The target is a DUF3783 domain-containing protein from Lachnospiraceae, and the sequence here may be just one domain of it. The site combines a glutamate-rich loop with a helix and neighbouring loops.

Target sequence: MRETVLLINFQDAKQLREIKMILLSLKIKMKTIEKKDYLQTIGCLAGMKDMEETQEIYEGEELEKEMMIFSNLRESQLEQILYRIRRNGVRKVDYKAILTDTNKDWNILQLYEELASEHEKMKKNNVQQ

The binder is an antibody Fv, starting from: VH: EVQLVESGGGLVQPGGSLRLSCAASGFTNSGLYMHWVRKAPGKGLEWVARIGPITGSARYADSVKGRFTISADTSKNTAYLQMNSLRAEDTAVYYCSRLDYKPGSFFYYWGQGTLVTVSS VL: DIQMTQSPSSLSASVGDRVTITCRASQDIYNSLAWYQEKPGKAPKLLIYSASKLQSGVPSRFSGSRSGTDFTLTISSLQPEDFATYYCQQQYSTPWTFGQGTKVEIK

Predicted starting complex, target first:
Amino acid sequence: MRETVLLINFQDAKQLREIKMILLSLKIKMKTIEKKDYLQTIGCLAGMKDMEETQEIYEGEELEKEMMIFSNLRESQLEQILYRIRRNGVRKVDYKAILTDTNKDWNILQLYEELASEHEKMKKNNVQQ
Amino acid sequence: EVQLVESGGGLVQPGGSLRLSCAASGFTNSGLYMHWVRKAPGKGLEWVARIGPITGSARYADSVKGRFTISADTSKNTAYLQMNSLRAEDTAVYYCSRLDYKPGSFFYYWGQGTLVTVSS
Amino acid sequence: DIQMTQSPSSLSASVGDRVTITCRASQDIYNSLAWYQEKPGKAPKLLIYSASKLQSGVPSRFSGSRSGTDFTLTISSLQPEDFATYYCQQQYSTPWTFGQGTKVEIK
Repeated sequence: MRETVLLINFQDAKQLREIKMILLSLKIKMKTIEKKDYLQTIGCLAGMKDMEETQEIYEGEELEKEMMIFSNLRESQLEQILYRIRRNGVRKVDYKAILTDTNKDWNILQLYEELASEHEKMKKNNVQQ
Repeated sequence: EVQLVESGGGLVQPGGSLRLSCAASGFTNSGLYMHWVRKAPGKGLEWVARIGPITGSARYADSVKGRFTISADTSKNTAYLQMNSLRAEDTAVYYCSRLDYKPGSFFYYWGQGTLVTVSS
Repeated sequence: DIQMTQSPSSLSASVGDRVTITCRASQDIYNSLAWYQEKPGKAPKLLIYSASKLQSGVPSRFSGSRSGTDFTLTISSLQPEDFATYYCQQQYSTPWTFGQGTKVEIK
């Protein structure tokens, strides 16, 4: 598997451009996921072999927030992405996930709900950080 | 089971205010938009407003801009419609509607509605 | 805003008749269209979503189809409980817009 970052729903053109520049500088492949494809498995979207494709098209409303998914990155690559985002003053991406054996079978909507739920719990219940 | 329950409707004088609630339960996805739609007597259905419960991003129909405010409390899975400066033409049954997505199933649920009557 | 033009506004039919109701969108909305049945004093009931997909628990005599921006609801054999008002709704963008409705009445 090639190191890949999936980019979902980046509506802030400046933020997106800055993230793309970071990924290019680190020679990490990026893939922008179109809304119509949100019902595909994340593994399929990341280019994993033997993942079943669906014919179902997502025709719902766009998500509220942007999301990044890190596929097959070494820990050092992930650390560099996050460091350069902070160093360069890029607007923070709150919804980030690593592709795992568990979530590879989820689609974008399922992962988004998980990230949204966890982020809201942390924001409302505890600001100790 | 998926449920949407509207409440807060009633009789109010023109210029008055009312707050509607839409409580959601049983949804697979809690972070998707919540919508208000109304049906006035003898008229068709009209979309009123929507809110993204995560960011609070709201949109309104032109007929209600500046008078209605939509909000959400994600901890209670509840959306609210604050209706101010009510007019006779706001008389309607108000429904909330929300997407529930599952693999192979993609559609919007509707509540039972709550009646708002604006009359002297 | 996307306009939904629904026709006819009303029709009279007998039990057993085939009924066809149409909606036209003012722009491409892909399959983002739903059909609802409304009876007095009740919330709209979803019949068809994504233009052609039958909602669970809805009888198979209901069907939906799409040709470009033209959408059709068909009731293959009208039953007594099908006398109601039917609406199409585009869900492609906000504001959501609805057809004006088609009242199906007993002949």

Numbering runs sequentially along each chain. Binder residues carry the label VH or VL, and unlabelled residues belong to the target. Nothing here has been made or tested, so structures and binding effects alike are computed. Each candidate adds mutations to the running best, initially the starting design, and is compared with it.

## Candidate 1

What do VH p.Gly52Ala and VH p.Tyr101Arg do to affinity for the target?

Prediction: They lower it sharply.

VH Gly52 in CDR-H2 only grazes Glu64, while VH Tyr101 in CDR-H3 rests against Leu39 and Leu109. Charged arginine may suit those leucines poorly, or alanine may crowd its loop. The model finds no reliable pose, and the two effects cannot be separated.

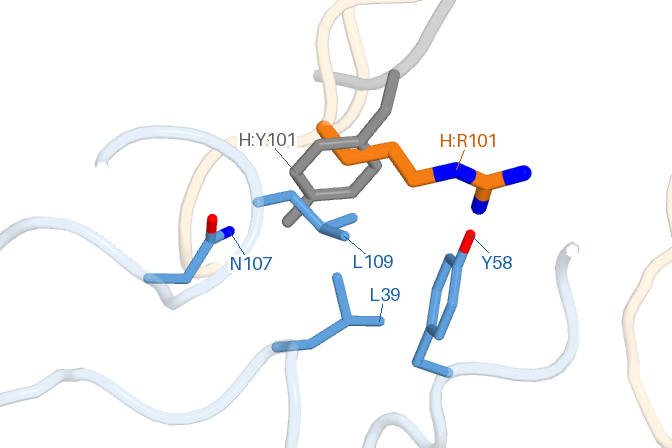
VH p.Tyr101Arg near Leu39, Tyr58, Asn107 and Leu109, with the old side chain gray, the new one orange and target residues blue. The close-ups each come from a single predicted structure, whose polar contacts are dashed; the discussion ignores those that don't recur across predictions.

## Candidate 2

Does VL p.Ser32Ile tend to improve or spoil binding?

Prediction: It tends to spoil it.

VL Ser32 in CDR-L1 hydrogen-bonds to Glu59 through both backbone and side chain. Isoleucine is bulkier and has no hydroxyl, a likely mismatch beside a carboxylate, though its placement remains uncertain.

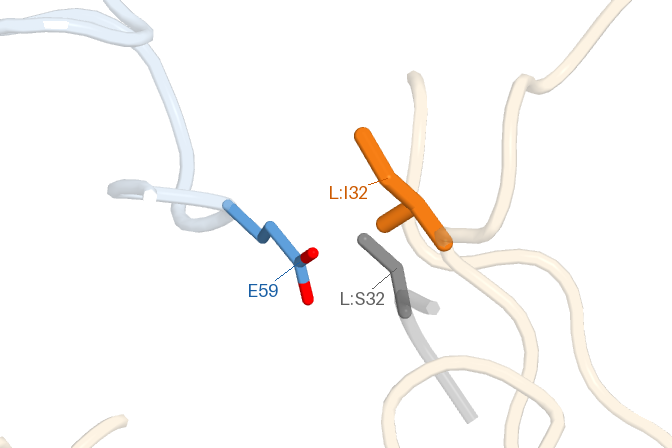
VL p.Ser32Ile beside Glu59.

## Candidate 3

Is the VH p.Tyr101Ile variant going to bind worse?

Prediction: Yes, worse.

Isoleucine might seem a natural partner for Leu39 and Leu109, yet no dependable pose emerges. Since the arginine candidate also loses ground, this position may need tyrosine's broad ring or its hydroxyl.

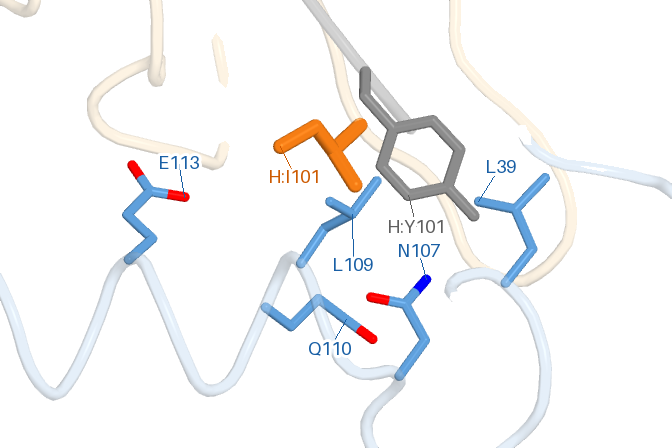
VH p.Tyr101Ile with Leu39, Leu109 and Glu113.

## Candidate 4

In what direction, if any, would VH p.Phe106Tyr move binding?

Prediction: Upward.

VH Phe106 in CDR-H3 lies against Tyr58, Glu59 and Gly60. Tyrosine keeps the first two contacts, reaches Leu39, and hydrogen-bonds to the backbone of Ile57 and Glu59. Its hydroxyl probably helps by fastening the ring to the target's loop. This becomes the running best.

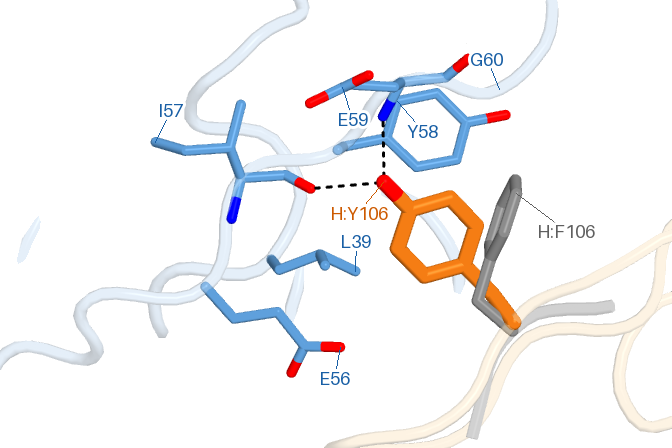
VH p.Phe106Tyr among Leu39, Ile57, Tyr58, Glu59 and Gly60.

## Candidate 5

What does VH p.Thr55Lys do to affinity?

Prediction: It lowers it greatly.

VH Thr55 in CDR-H2 nestles against Glu64, bonding through its backbone and hydroxyl. Lysine offers a complementary charge, but the complex has no trustworthy pose. A compact side chain may matter more here than charge.

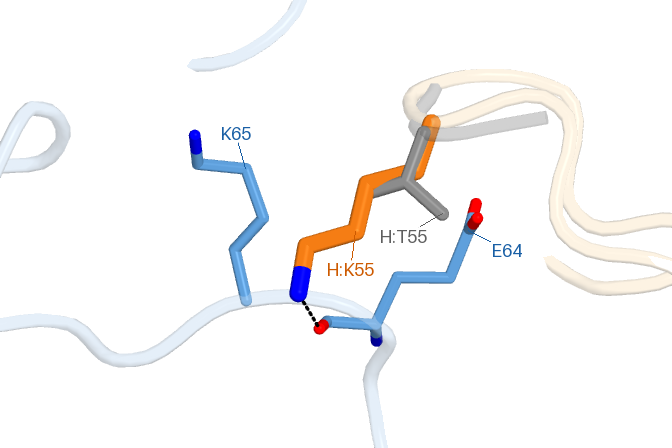
VH p.Thr55Lys near Glu64 and Lys65.

## Candidate 6

Taken together, do VL p.Asn31His and VL p.Tyr92Ser improve or spoil binding?

Prediction: They tend to improve it.

VL His31 in CDR-L1 preserves the asparagine's hydrogen bonds to Glu59 and adds packing against it. In CDR-L3, VL Tyr92 has no stable contact, while serine brushes Lys35 and the stretch from Glu59 to Glu61.

The pose also shifts. VH Arg50 gains a salt bridge to Glu64, and VH Ile54 leaves Glu64 and Lys65 for Glu113 and Ser117. Neither mutation can take sole credit, and both enter the running best.

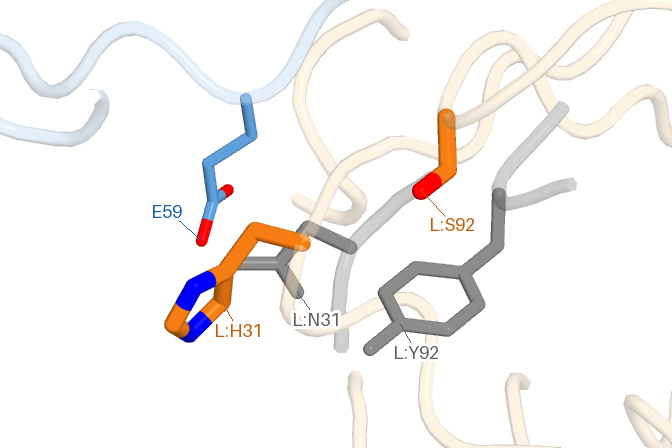
VL p.Asn31His and VL p.Tyr92Ser, shown with Glu59.

## Candidate 7

Is a variant with VH p.His35Asn and VL p.Lys53Arg going to bind worse?

Prediction: Yes, far worse.

VH His35 in CDR-H1 hydrogen-bonds to Glu61, and VL Lys53 in CDR-L2 forms a salt bridge with Glu56. The replacements keep similar chemistry but alter reach and shape, which could upset either pairing. Without a credible pose, the cause stays open.

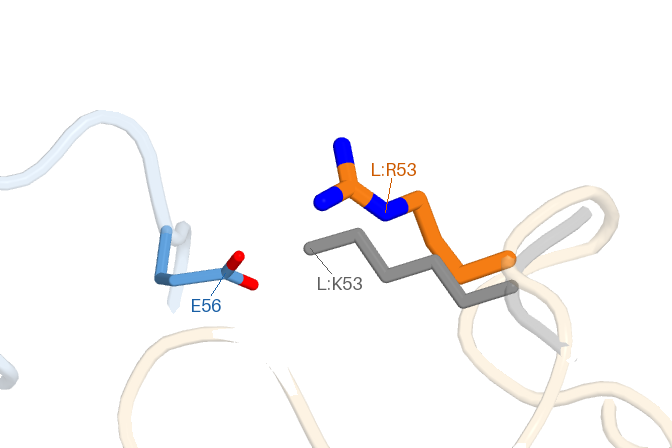
VL p.Lys53Arg near Glu56, with the variant laid onto the earlier design's pose.

## Candidate 8

Which way, if any, would VH p.Ser30Thr and VL p.Ser92Val move binding?

Prediction: Neither way; it stays about level.

In CDR-H1, VH Thr30 retains both of serine's hydrogen bonds to Glu113. VL Val92 gives up only faint contacts. As the pose shifts, VH Ile54 regains a backbone bond to Glu64 while VH Arg50 loses its bridge there, so gains and losses may cancel. Neither mutation is kept.

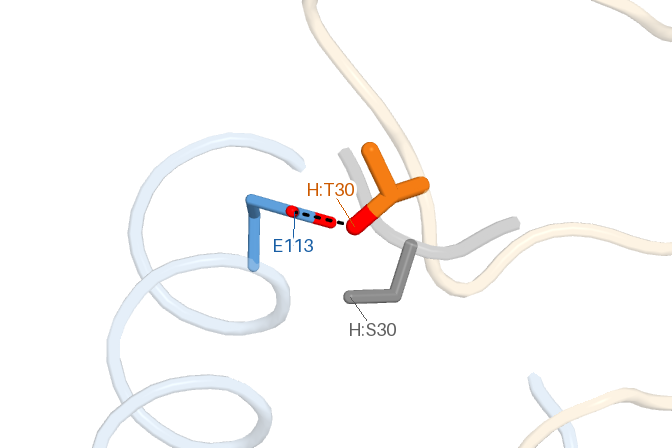
VH p.Ser30Thr beside Glu113, with the old binder laid onto the new pose.

## Candidate 9

What does VH p.Ile54Val do to affinity?

Prediction: It raises it.

VH Ile54 in CDR-H2 leans on the helix at Glu113, Ala116 and Ser117. Valine, one carbon smaller, keeps only the latter two. It may fit these small residues more comfortably, although the contacts alone do not explain the gain. The mutation joins the running best.

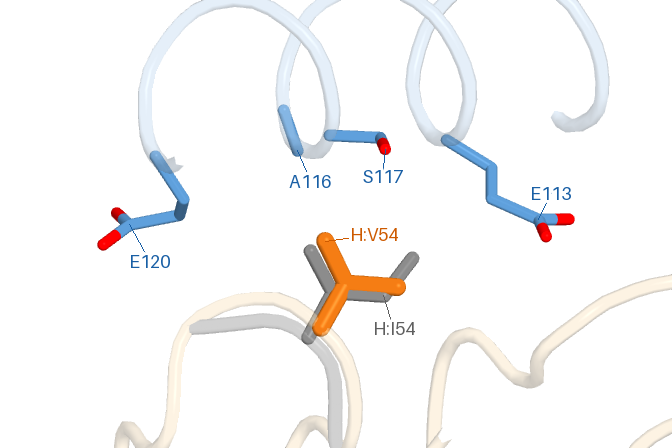
VH p.Ile54Val facing Glu113, Ala116, Ser117 and Glu120.

## Candidate 10

Is VH p.Tyr33Trp likely to improve or spoil binding?

Prediction: It is likely to spoil it.

Both rings at this CDR-H1 position pack against Glu61 and Glu64, but only tyrosine bonds to the backbone of Glu62. VH His35 and VH Tyr108 also lose their hydrogen bonds to Glu61, suggesting that the larger ring disturbs its neighbours.

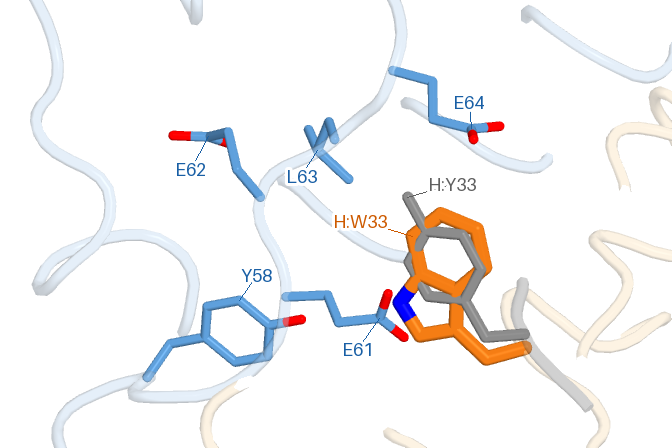
VH p.Tyr33Trp beside Glu61, Glu62, Leu63 and Glu64.

## Candidate 11

Will the variant carrying VH p.Lys102Ser and VH p.Tyr108Arg bind worse?

Prediction: Yes, much worse.

Both positions lie in CDR-H3. VH Lys102 bonds to Asn107 through its backbone, which serine could in principle also do. VH Tyr108 bonds to Glu61, and its ring may support the loop as arginine cannot. No convincing pose is available to tell which change matters.

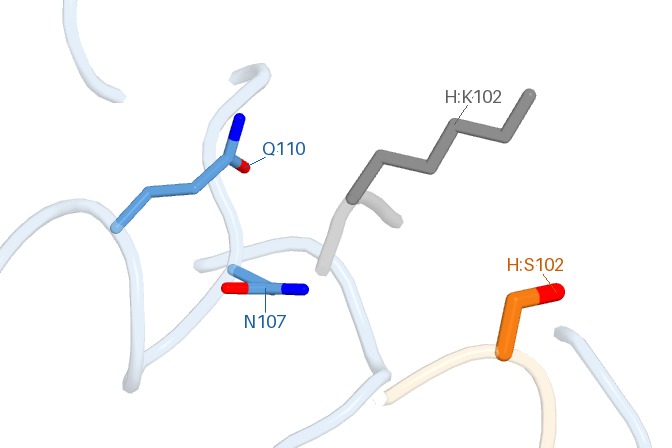
VH p.Lys102Ser near Asn107 and Gln110, with the variant laid onto the earlier design's pose.

## Candidate 12

In what direction would VL p.Ser32Tyr and VL p.Gln91Arg move binding?

Prediction: Steeply downward.

VL Ser32 now bonds to the backbone of Glu59, whereas tyrosine merely packs against that residue. In CDR-L3, VL Gln91 skims Glu59 to Glu61, and arginine finds no lasting partner. Either mutation could be responsible, but the earlier isoleucine result also suggests that VL position 32 prefers something small and polar.

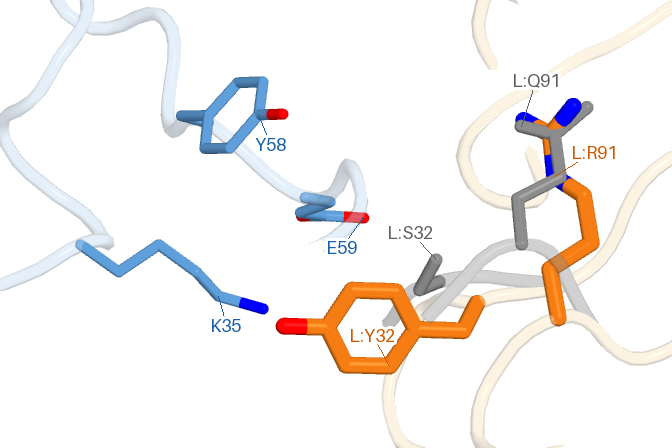
VL p.Ser32Tyr and VL p.Gln91Arg with Lys35, Tyr58 and Glu59.

## Candidate 13

What do VH p.Ser30Gln and VH p.Pro103Gly do to affinity?

Prediction: They lower it.

VH Gln30 keeps the backbone bond to Glu113 but loses the side-chain one. VH Pro103 in CDR-H3 sits against Thr41, Trp106 and Gln110, and glycine holds none of these contacts. Its two following neighbours pick up contacts with Thr54 and Glu56, hinting that the loop rearranges. Both mutations may contribute.

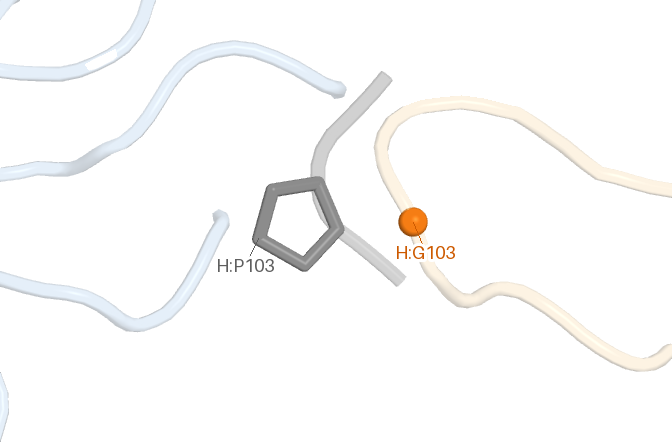
VH p.Pro103Gly, with the old binder laid onto the new pose and no target residue close enough to draw.

## Candidate 14

Does VH p.Pro103Gln tend to improve or spoil binding?

Prediction: It tends to spoil it severely.

Glutamine abandons proline's three partners and just brushes Leu39. The backbone-to-backbone bond between VH Gly104 and Leu39 disappears too. Together with the glycine candidate, this suggests that proline's rigid ring both fits the surface and shapes CDR-H3.

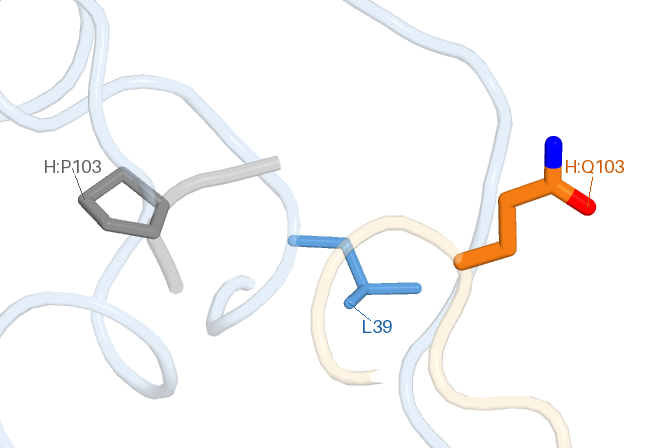
VH p.Pro103Gln near Leu39, with the old binder laid onto the new pose.

## Candidate 15

Is the variant with VH p.Thr55Gly and VL p.Tyr30Trp going to bind worse?

Prediction: Yes, by a wide margin.

VH Thr55 now touches Glu64, Tyr95, Ala116 and Glu120 only lightly, and glycine retains just Glu120. At VL position 30 in CDR-L1, either ring merely grazes Glu59. These slight changes hardly explain the drop, but VH Val54 also slips off Ala116 and VH Tyr108 loses Glu61. Glycine may loosen CDR-H2, though tryptophan could share the blame.

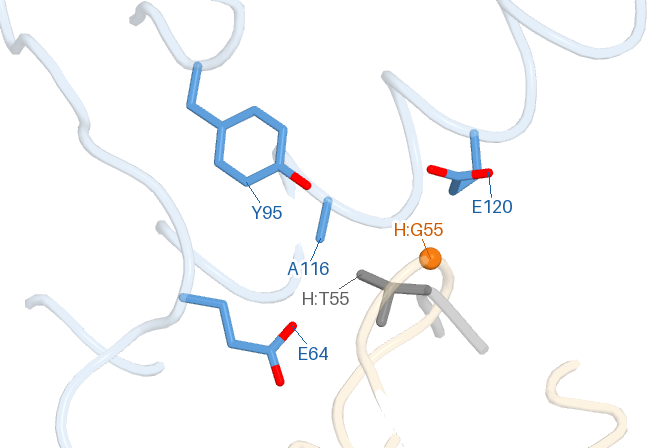
VH p.Thr55Gly with Glu64, Tyr95, Ala116 and Glu120.

## Candidate 16

Which way, if any, would VH p.Tyr106Phe move binding?

Prediction: Far downward.

Phenylalanine still packs against Leu39 and Tyr58 but cannot hydrogen-bond to the backbone of Glu59, and VH Tyr108 loses its bond to Glu61. This reversal of Candidate 4 removes only the hydroxyl, strengthening the case that it anchors the loop.

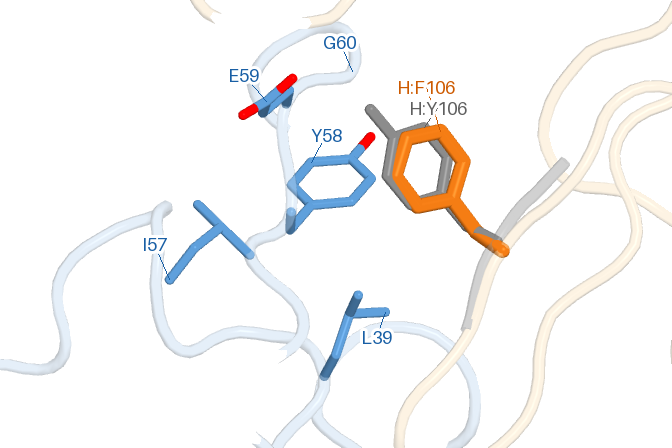
VH p.Tyr106Phe among Leu39, Ile57, Tyr58, Glu59 and Gly60.

## Candidate 17

What does VH p.Leu32Arg do to affinity?

Prediction: It lowers it drastically.

VH Leu32 in CDR-H1 packs against Leu109 and Tyr112 on the helix. Arginine yields no reliable pose, plausibly because a long, charged side chain suits this hydrophobic patch poorly despite the glutamates nearby.

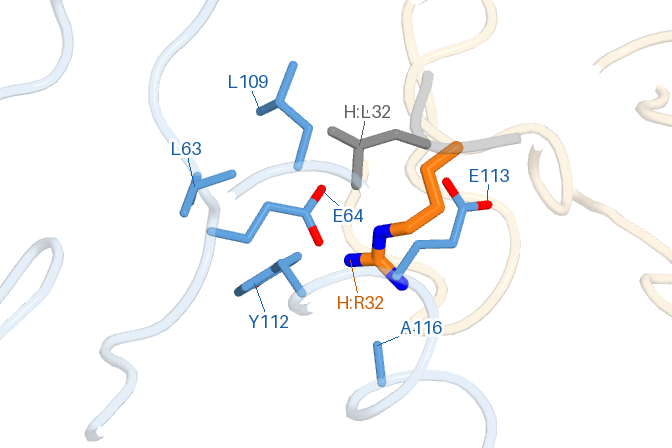
VH p.Leu32Arg near Leu63, Glu64, Leu109, Tyr112 and Glu113.

## What this target wants

The best design overall is Candidate 9, carrying VH p.Ile54Val, VH p.Phe106Tyr, VL p.Asn31His and VL p.Tyr92Ser. It is predicted to bind far better than the start, with a confidently modelled interface.

Final sequence: VH: EVQLVESGGGLVQPGGSLRLSCAASGFTNSGLYMHWVRKAPGKGLEWVARIGPVTGSARYADSVKGRFTISADTSKNTAYLQMNSLRAEDTAVYYCSRLDYKPGSYFYYWGQGTLVTVSS VL: DIQMTQSPSSLSASVGDRVTITCRASQDIYHSLAWYQEKPGKAPKLLIYSASKLQSGVPSRFSGSRSGTDFTLTISSLQPEDFATYYCQQQSSTPWTFGQGTKVEIK

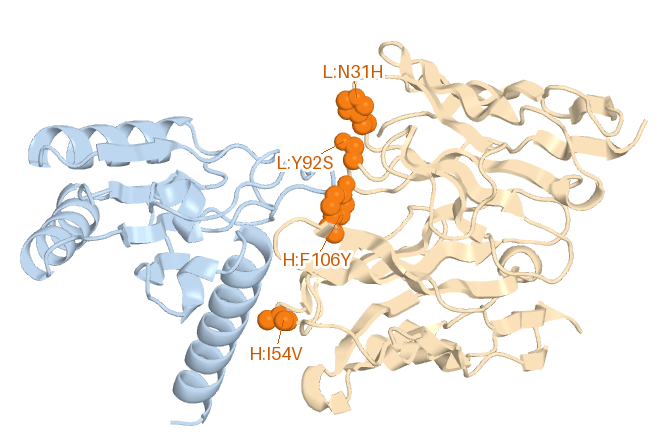
The whole final complex, with the target pale blue, the binder pale orange and side chains that differ from the start as orange spheres.

Along the acidic loop, the predictions favor well-placed hydrogen-bond donors. Tyrosines at VH 33 and VH 106 combine ring packing with bonds to the target's backbone. VL His31 and the small VL Ser32 hold Glu59, while VH His35, VH Tyr108, VL Thr94 and VL Trp96 bond to Glu61. VH Arg50 and VL Lys53 supply salt bridges to Glu64 and Glu56.

Along the helix, they favor a close fit: hydrophobic VH Leu32 on Leu109 and Tyr112, aromatic VH Tyr101 on Leu109 to Glu113, compact VH Val54 on Ala116 and Ser117, and a short hydroxyl side chain at VH 30 for Glu113. Nearby, they favor rigid VH Pro103 against Thr41 and Trp106, and keeping threonine at VH 55.

They weigh against removing those hydroxyls, replacing the proline, or adding bulk at VL 32 or VH 33. They also discourage adding positive charge simply because the site is acidic: every candidate that introduces arginine or lysine is predicted to bind far worse, although only VH p.Thr55Lys and VH p.Leu32Arg show this without a second mutation.